# Nanobody mutations against an REase AHJR-like protein

The target is an REase AHJR-like domain-containing protein from Acetobacteraceae.

Target sequence: MSASSSRIEEAALQAVVPSLEAEGFQVFVQPTRRMLPSFMERYQPDAIAVRPDKKVALEVLANSAQTGGYRERVTRLQAMFADHPDWEFRVIYAPESDAAEDIPVSPREAIEELLARVEAAYDAMGPAAALLAAWAAFEAAARALAPNVYGRPQPTSRLIEGLAGEGYITPDEADIIRQVSRFRVQIAHGRLDLVPAREHVDGLIRITREMLSQLA

Starting nanobody, numbered sequentially like the target: EVQLQASGGGFVQPGGSLRLSCAASGYAFRRPLMGWFRQAPGKEREFVSAIYNYDGSKTYYADSVKGRFTISRDNSKNTVYLQMNSLRAEDTATYYCAPAGWGPDGFRAASVDYWGQGTQVTVSS

Predicted complex (target, then binder):
Amino acid sequence: MSASSSRIEEAALQAVVPSLEAEGFQVFVQPTRRMLPSFMERYQPDAIAVRPDKKVALEVLANSAQTGGYRERVTRLQAMFADHPDWEFRVIYAPESDAAEDIPVSPREAIEELLARVEAAYDAMGPAAALLAAWAAFEAAARALAPNVYGRPQPTSRLIEGLAGEGYITPDEADIIRQVSRFRVQIAHGRLDLVPAREHVDGLIRITREMLSQLA
Amino acid sequence: EVQLQASGGGFVQPGGSLRLSCAASGYAFRRPLMGWFRQAPGKEREFVSAIYNYDGSKTYYADSVKGRFTISRDNSKNTVYLQMNSLRAEDTATYYCAPAGWGPDGFRAASVDYWGQGTQVTVSS
Repeated sequence: MSASSSRIEEAALQAVVPSLEAEGFQVFVQPTRRMLPSFMERYQPDAIAVRPDKKVALEVLANSAQTGGYRERVTRLQAMFADHPDWEFRVIYAPESDAAEDIPVSPREAIEELLARVEAAYDAMGPAAALLAAWAAFEAAARALAPNVYGRPQPTSRLIEGLAGEGYITPDEADIIRQVSRFRVQIAHGRLDLVPAREHVDGLIRITREMLSQLA
Repeated sequence: EVQLQASGGGFVQPGGSLRLSCAASGYAFRRPLMGWFRQAPGKEREFVSAIYNYDGSKTYYADSVKGRFTISRDNSKNTVYLQMNSLRAEDTATYYCAPAGWGPDGFRAASVDYWGQGTQVTVSS
């Protein structure tokens, strides 16, 4: 989770705390397993709010999570509480970022052209530069697949999980992209001594092309 | 229009076998994983099996069906199959095919607009 995304989620929690406290609840952020009832053994809420007659489990989600497969997860979590009337399940939707604007969707042709340039100029540009350019193409492809979901900048881990969750990439491909992301992050922060393997760049290009092949 | 057409369901006794077929058209078959899912009345849809669309080299199974069900693919017909052996009463459900995704809780159906009606499998003595 990026620092920006973490701050937004924390702010969303902080915004509801005063109203819960005014209703007589004591709020516990990131509760320990010991504080949770056994029916939640496979679920970790972001916070709980407790008073003698009622308990609330709080889940913070980004607004983009209202689409795709996360709706099924929310429905399942809601159902978990059906037999526990002393508990309420509540979702808090946080904005992605106050400063973030939607990034325009690039045409397929522009993304394909960038990938072709990276391949053709690989020896001249070197693996670090090639990886950064291929990563830009990957994010553009993700945006083209689901502009309503990926139209704003997102933490890398959330982007990868969303793509895998909607079936745009396989679990194995998600693992490859996570490995590539670790190199990308360091190179982007100036670790120019890092030499990614050719196979990492080639893997990212291949996965990106497979994503593009899913466009209409 | 994209359609996912599951067929081959029916009534069978416990211990029996059925083979389901899924014919896909349009963009559905371009997804990396195709899967089988099932839903009994009043219950959530659950993952059954998935197959890597490229060449069938990887298959995945829910624990409840491992060793009894086999997923396969015929690339020449854009068709995915589910061979179901040693059927049990708890396998009774409507079976659907769809592209598969990988979420925090495991495999699930991708969010798509082209669900078919599914095919009913009923296992009863």

All structures and binding effects here were computed, not measured, and may be mistaken.

## CDR3 and CDR2 around target residues 164–172

Round 1 tested Ala100Val/Trp102Ala in CDR3. Ala100 grazed target Gly167, while Trp102 made backbone hydrogen bonds with target Ala164 and Gly165 and packed against Ala164 and Pro171. Relative to the starting design, the first parent, predicted affinity fell sharply. No reliable pose emerged. Alanine can still make backbone bonds, so lost packing or crowding by valine seemed likelier causes.

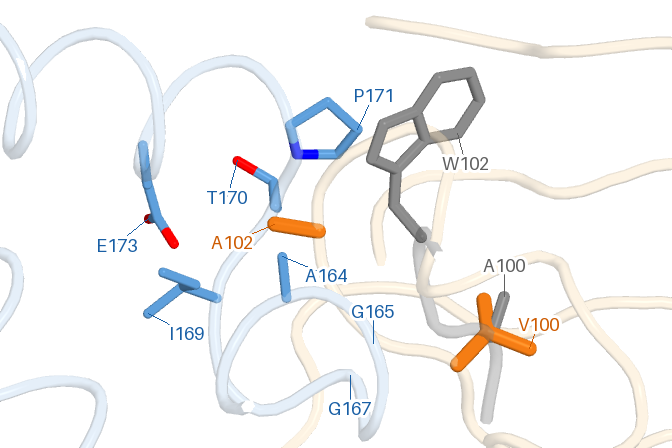
Ala100Val/Trp102Ala near target Ala164, Gly165 and Pro171, with old side chains gray, new ones orange and target residues blue. Each close-up shows one of several predicted models, with close polar atoms joined by dashes; the description keeps to bonds found in a majority of the models.

Round 2 tried Tyr52Trp/Asp105Gln. Tyr52 in CDR2 lay against target Thr170, and Asp105 brushed target Arg76. Benchmarked against the parent, the variant ranked lower for predicted binding. Its placement was uncertain, though the larger ring may have fitted poorly.

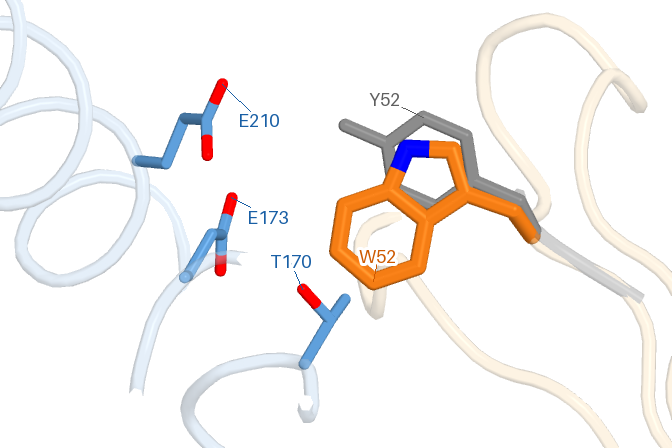
Tyr52Trp beside target Thr170, Glu173 and Glu210.

Round 3 introduced Arg108Pro/Ser111Ala. Arg108 packed on target Gly69 and Gly165, hydrogen-bonded to the Gly165 backbone and formed a salt bridge with Glu166, to which Ser111 also hydrogen-bonded. Carrying both mutations, the binder was predicted to be severely impaired and had no dependable pose. Neither new side chain could donate a hydrogen bond, which probably left target Glu166 short of partners.

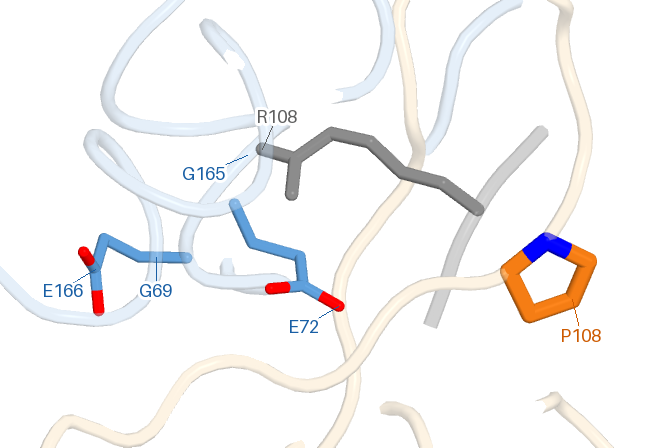
Arg108Pro near target Gly69, Glu72, Gly165 and Glu166.

## CDR1 and the target's C-terminal end

Round 4 combined Arg30Lys/Tyr54Arg/Phe107Trp/Ala109Val. Arg30 in CDR1 hydrogen-bonded to the backbone of target Ser213 and Leu215, and Tyr54 had no steady contact. Phe107 rested on target Pro171, and Ala109 skimmed Glu72. Predicted affinity rose, and this variant became the parent. In a shifted pose, Lys30 kept the Leu215 bond and packed on target Gln214, Trp107 stayed on Pro171, and binder Pro104 reached target Glu161. Arg54 and Val109 made no lasting contact. A broader ring may have suited the proline, but no single mutation could be credited.

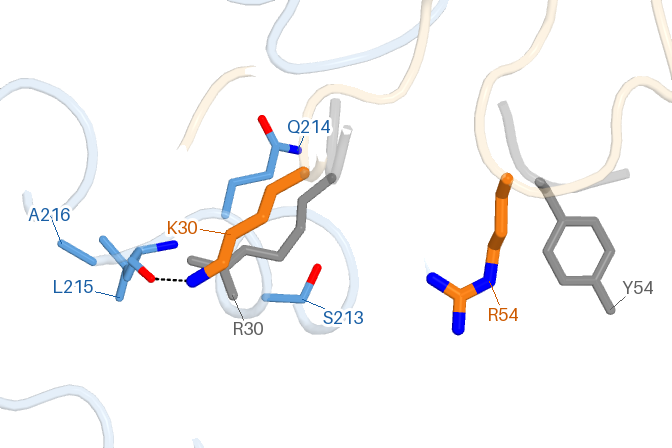
Arg30Lys/Tyr54Arg, with target Ser213, Gln214, Leu215 and Ala216.

Round 5 tested Pro32Phe/Gly101Ala. Pro32 nestled against target residues Gly167 to Thr170, and Gly101 lightly touched target Ala164, Gly165 and Gly167. The variant ranked far below the parent for predicted binding, without a credible pose. Both positions lay close to the target backbone and probably had little spare room.

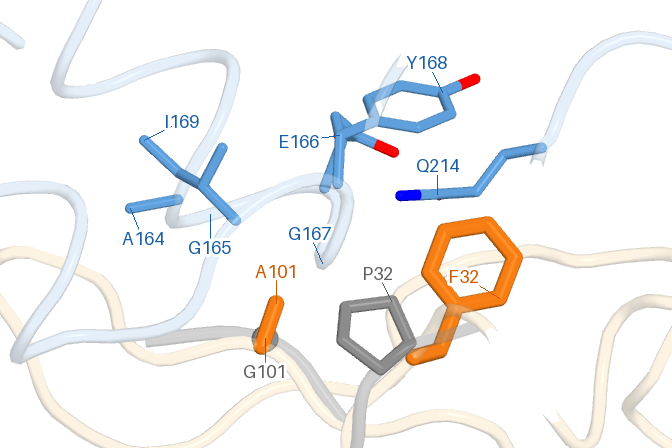
Pro32Phe/Gly101Ala near target Gly165, Gly167, Tyr168 and Ile169.

## CDR3 and CDR2 between target Arg73 and Asp172

Round 6 tried Asp105Tyr/Arg108Asn. Asp105 had no steady partner, whereas Arg108 held target Gly165 and Glu166. With these mutations, modelled binding was impaired. The pose moved, leaving Tyr105 grazing target Met35 and Lys55, and Asn108 grazing Arg34. A short, neutral asparagine presumably could not replace the salt bridge.

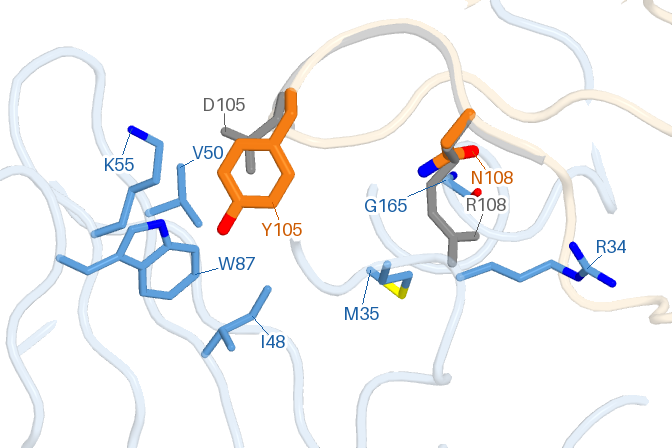
Asp105Tyr/Arg108Asn near target Arg34, Met35 and Lys55.

Round 7 introduced Trp102Val/Val112Glu. Trp102 still bonded to the backbone of target Ala164 and Gly165 and packed on Pro171, while Val112 had no regular contact. Computed affinity was raised, making this the new parent. Val102 preserved those contacts, so the large ring was dispensable. Binder Pro104 left target Glu161 for Gly69, Tyr70 and Arg73. That repacking may have outweighed any repulsion between Glu112 and nearby target Glu72.

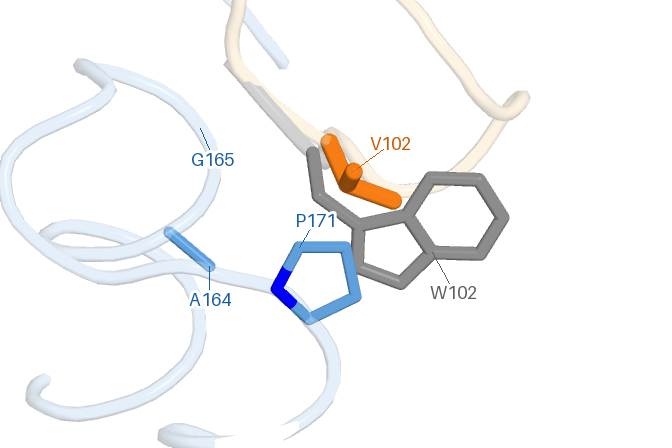
Trp102Val against target Ala164, Gly165 and Pro171.

Round 8 tested Tyr52Ile/Asp105Gln. Tyr52 packed on target Thr170 and hydrogen-bonded to Glu210, and Asp105 now formed a salt bridge with target Arg73. The variant ranked about level for predicted binding, and the parent was kept. Ile52 retained only the Thr170 packing, and Gln105 lost steady contact. Neither polar interaction appeared essential, perhaps because water competes well for exposed groups.

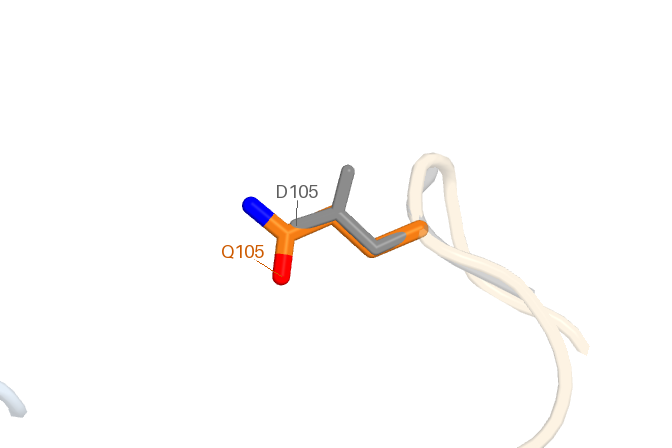
Asp105Gln, with no target residue close enough to be drawn.

Round 9 tried Lys58Asn/Ala100Thr. Lys58 in CDR2 formed a salt bridge with target Asp172, and Ala100 grazed target Gly167. The binder was expected to bind less well than the parent. Asn58 barely reached Asp172, Thr100 added nothing, and binder Tyr60 and Pro104 lost packing. Removing the charge pair was a plausible cause.

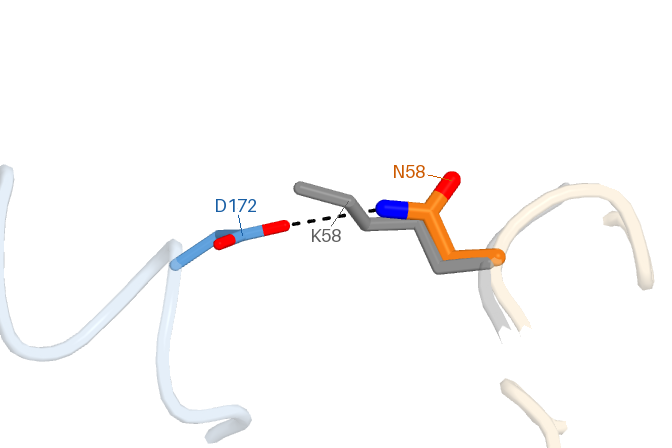
Lys58Asn beside target Asp172.

## CDR3 and CDR1 around target Glu166

Round 10 introduced Arg108Leu/Ala110Pro. Arg108 now lay along target Gly68, Gly69 and Gly165 and formed salt bridges with both Glu72 and Glu166, while Ala110 packed on Glu166. Predicted affinity dropped steeply. The pose shifted, Leu108 moved to target Pro171, Pro110 lost contact, and binder Val102 lost its bond to target Gly165. Leucine could not pair with the acids, and proline may have distorted the loop.

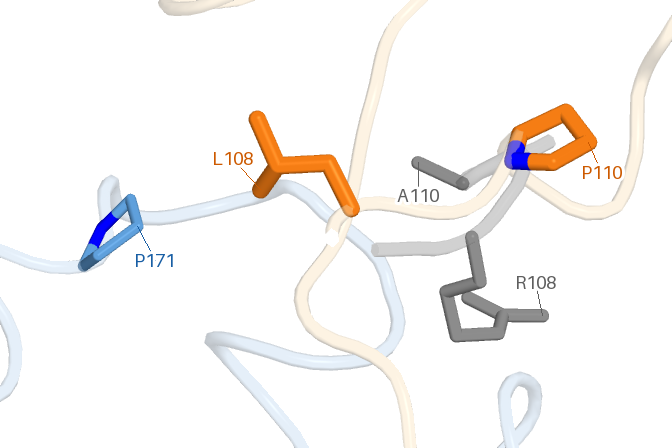
Arg108Leu/Ala110Pro, with target Pro171.

Round 11 combined Leu33Phe/Gly101Ala/Asp105Glu/Val109Leu. Leu33 packed on target Thr170, and Asp105 paired with Arg73. Gly101 skimmed target Ala164, Gly165 and Gly167, and Val109 skimmed Glu72. Against the parent, the variant ranked far lower for predicted binding and could not be placed reliably. Every mutation added bulk. Gly101Ala had also featured in round 5, making it a suspect without isolating it.

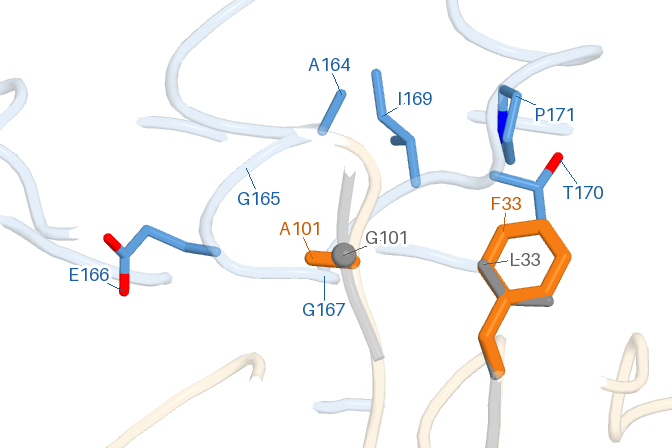
Leu33Phe/Gly101Ala near target Gly165, Gly167 and Thr170.

Round 12 tested Lys30His/Arg108Lys. Lys30 packed on target Gln214, and Arg108 bridged target Glu72 and Glu166. Carrying this pair, the binder was weakened in the prediction. In an altered pose, His30 only brushed target Ser213 and Gln214, and Lys108 only brushed Gly165. Positive charge alone seemed insufficient, perhaps because arginine's broad guanidinium group can engage several partners at once.

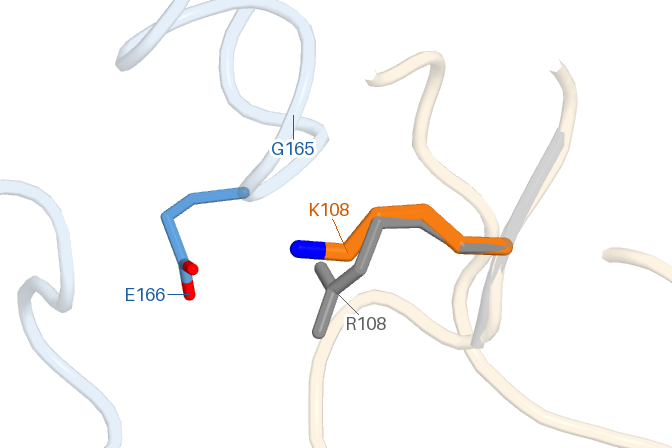
Arg108Lys near target Gly165 and Glu166.

Round 13 tried Ala100Leu/Arg108Tyr, replacing the alanine that grazed target Gly167 and the arginine between the target's glutamates. Modelled affinity was greatly lowered. Leu100 still only grazed Gly167. Tyr108 packed on target Gly69, Glu72, Arg73, Arg76 and Gly165 and hydrogen-bonded to Arg73, but its position's salt bridges vanished, and binder Pro104 and Asp105 lost packing. Broad contact apparently did not substitute for matched charges.

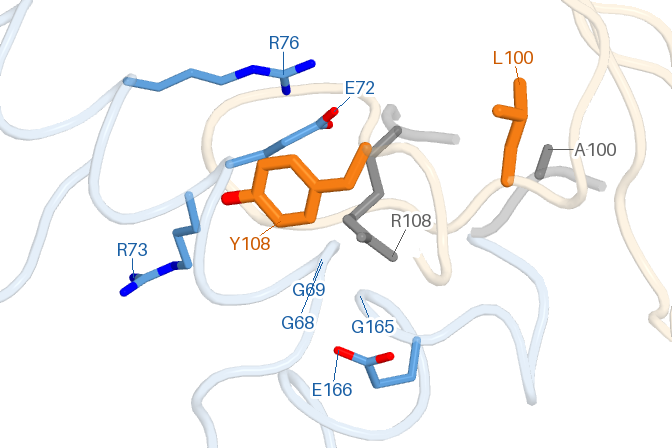
Ala100Leu/Arg108Tyr, with target Glu72, Arg73, Arg76 and Glu166.

## The loops facing target Arg73 and Pro171

Round 14 introduced Asn53Thr/Asp105Glu. Asn53 in CDR2 had no steady contact, and Asp105 formed its salt bridge with target Arg73. The variant ranked higher for predicted binding and became the parent. Glu105 packed on target Arg73 and Arg76, though without a steady salt bridge, and binder Arg54 gained packing on target Glu210. Glutamate's extra reach may have helped, or Thr53, still out of contact, may have adjusted CDR2.

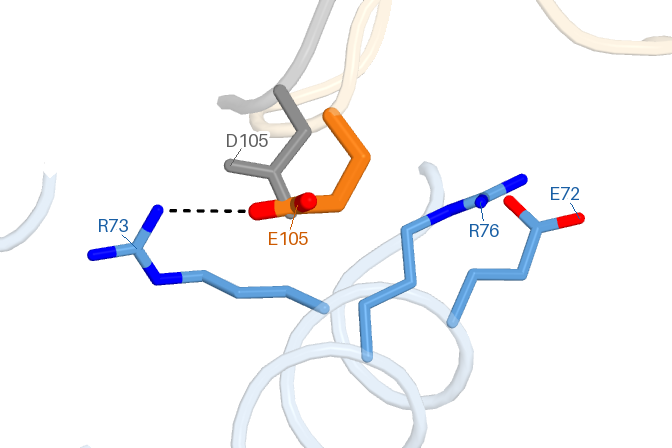
Asp105Glu beside target Glu72, Arg73 and Arg76.

Round 15 tested Gly56Pro/Val102Pro. Gly56 made no regular contact, while Val102 packed on target Pro171 and bonded to the backbone of Ala164 and Gly165. Predicted binding was badly impaired, and no trustworthy pose was found. Proline lacks the amide hydrogen, so it probably disrupted the backbone pairing at 102, and it may also have strained CDR2 at 56.

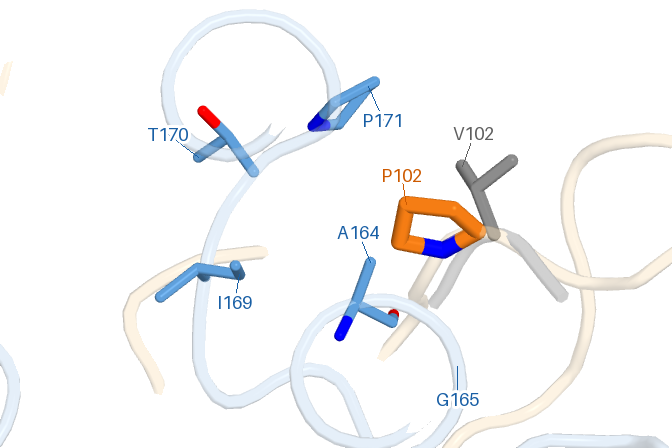
Val102Pro near target Ala164, Gly165 and Pro171.

Round 16 combined Arg31Ala/Leu33Ile/Arg54Leu/Val102Ala. Arg31 hydrogen-bonded to the backbone of target Glu166 and packed on Tyr168. Leu33 touched target Thr170, Arg54 formed a salt bridge with Glu210, and Val102 rested on Pro171. Computed affinity fell far below the parent's, with no convincing pose. Losing both arginines and trimming valine probably removed several supports together.

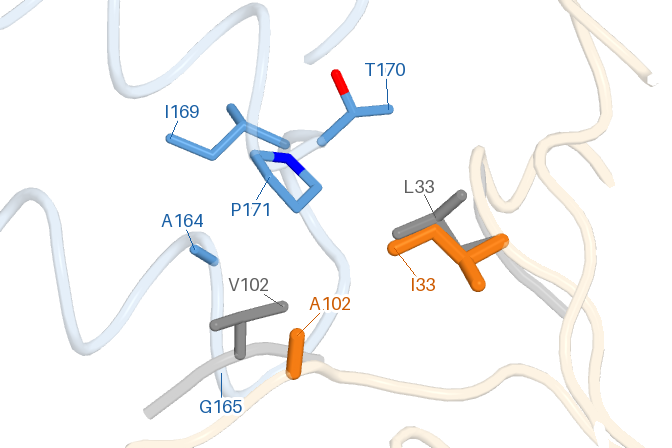
Leu33Ile/Val102Ala near target Ala164, Thr170 and Pro171.

Round 17 tried Leu33Ser/Pro104Ser. Leu33 packed on target Thr170, and Pro104 on target Gly69, Tyr70 and Arg73. The variant ranked below the parent for predicted binding. The pose shifted, Ser33 merely grazed target Gly167, Ser104 grazed Glu161, and binder Lys58 lost its salt bridge. New polar contacts elsewhere apparently failed to repay the lost nonpolar packing.

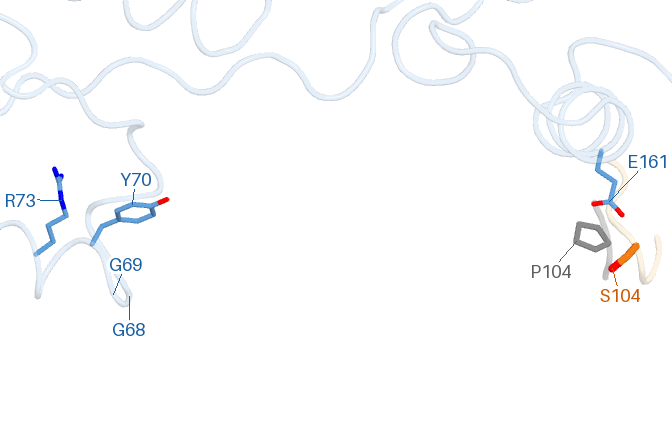
Pro104Ser near target Gly69, Tyr70, Arg73 and Glu161.

## What the target wants from a binder

The best design came from round 14 and carried Arg30Lys/Asn53Thr/Tyr54Arg/Trp102Val/Asp105Glu/Phe107Trp/Ala109Val/Val112Glu. It ranked far above the start for predicted binding, with a confidently modelled interface.

Final sequence: EVQLQASGGGFVQPGGSLRLSCAASGYAFKRPLMGWFRQAPGKEREFVSAIYTRDGSKTYYADSVKGRFTISRDNSKNTVYLQMNSLRAEDTATYYCAPAGVGPEGWRVASEDYWGQGTQVTVSS

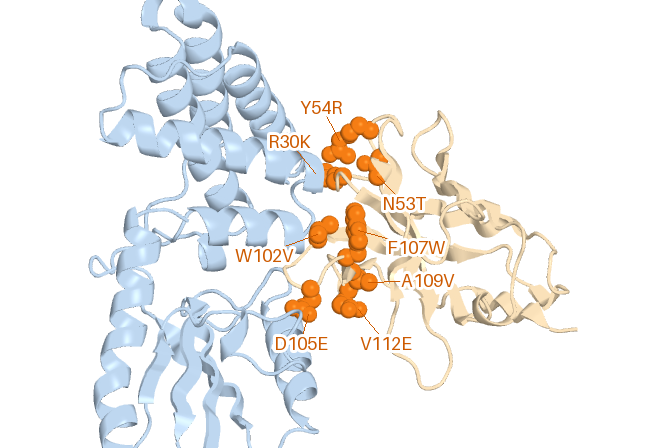
The final complex, with the target pale blue, the binder pale orange and mutated side chains as orange spheres.

Because mutations always came in groups, preferences at single positions remained inferences. The predictions most consistently favored binder Arg108, between target Glu72 and Glu166, since every variant replacing it fared worse. They also favored Lys58 opposite target Asp172, and the best design placed Arg54 by target Glu210, Arg31 on Glu166 and Tyr168, and Lys30 by Gln214 and Leu215.

At binder position 102, the predictions favored a residue such as valine, able to pair with the backbone of target Ala164 and Gly165 while covering Pro171. Further packing came from binder Trp107 on Pro171, Pro32 and Leu33 along target residues 167–170, and Pro104 by target Tyr70. Glutamate at 105 suited target Arg73 and Arg76, although a negative charge there did not seem essential.

The predictions argued against enlarging binder Pro32, Ala100 or Gly101, against alanine or proline at 102, and against trading the packing at 33 and 104 for small polar side chains.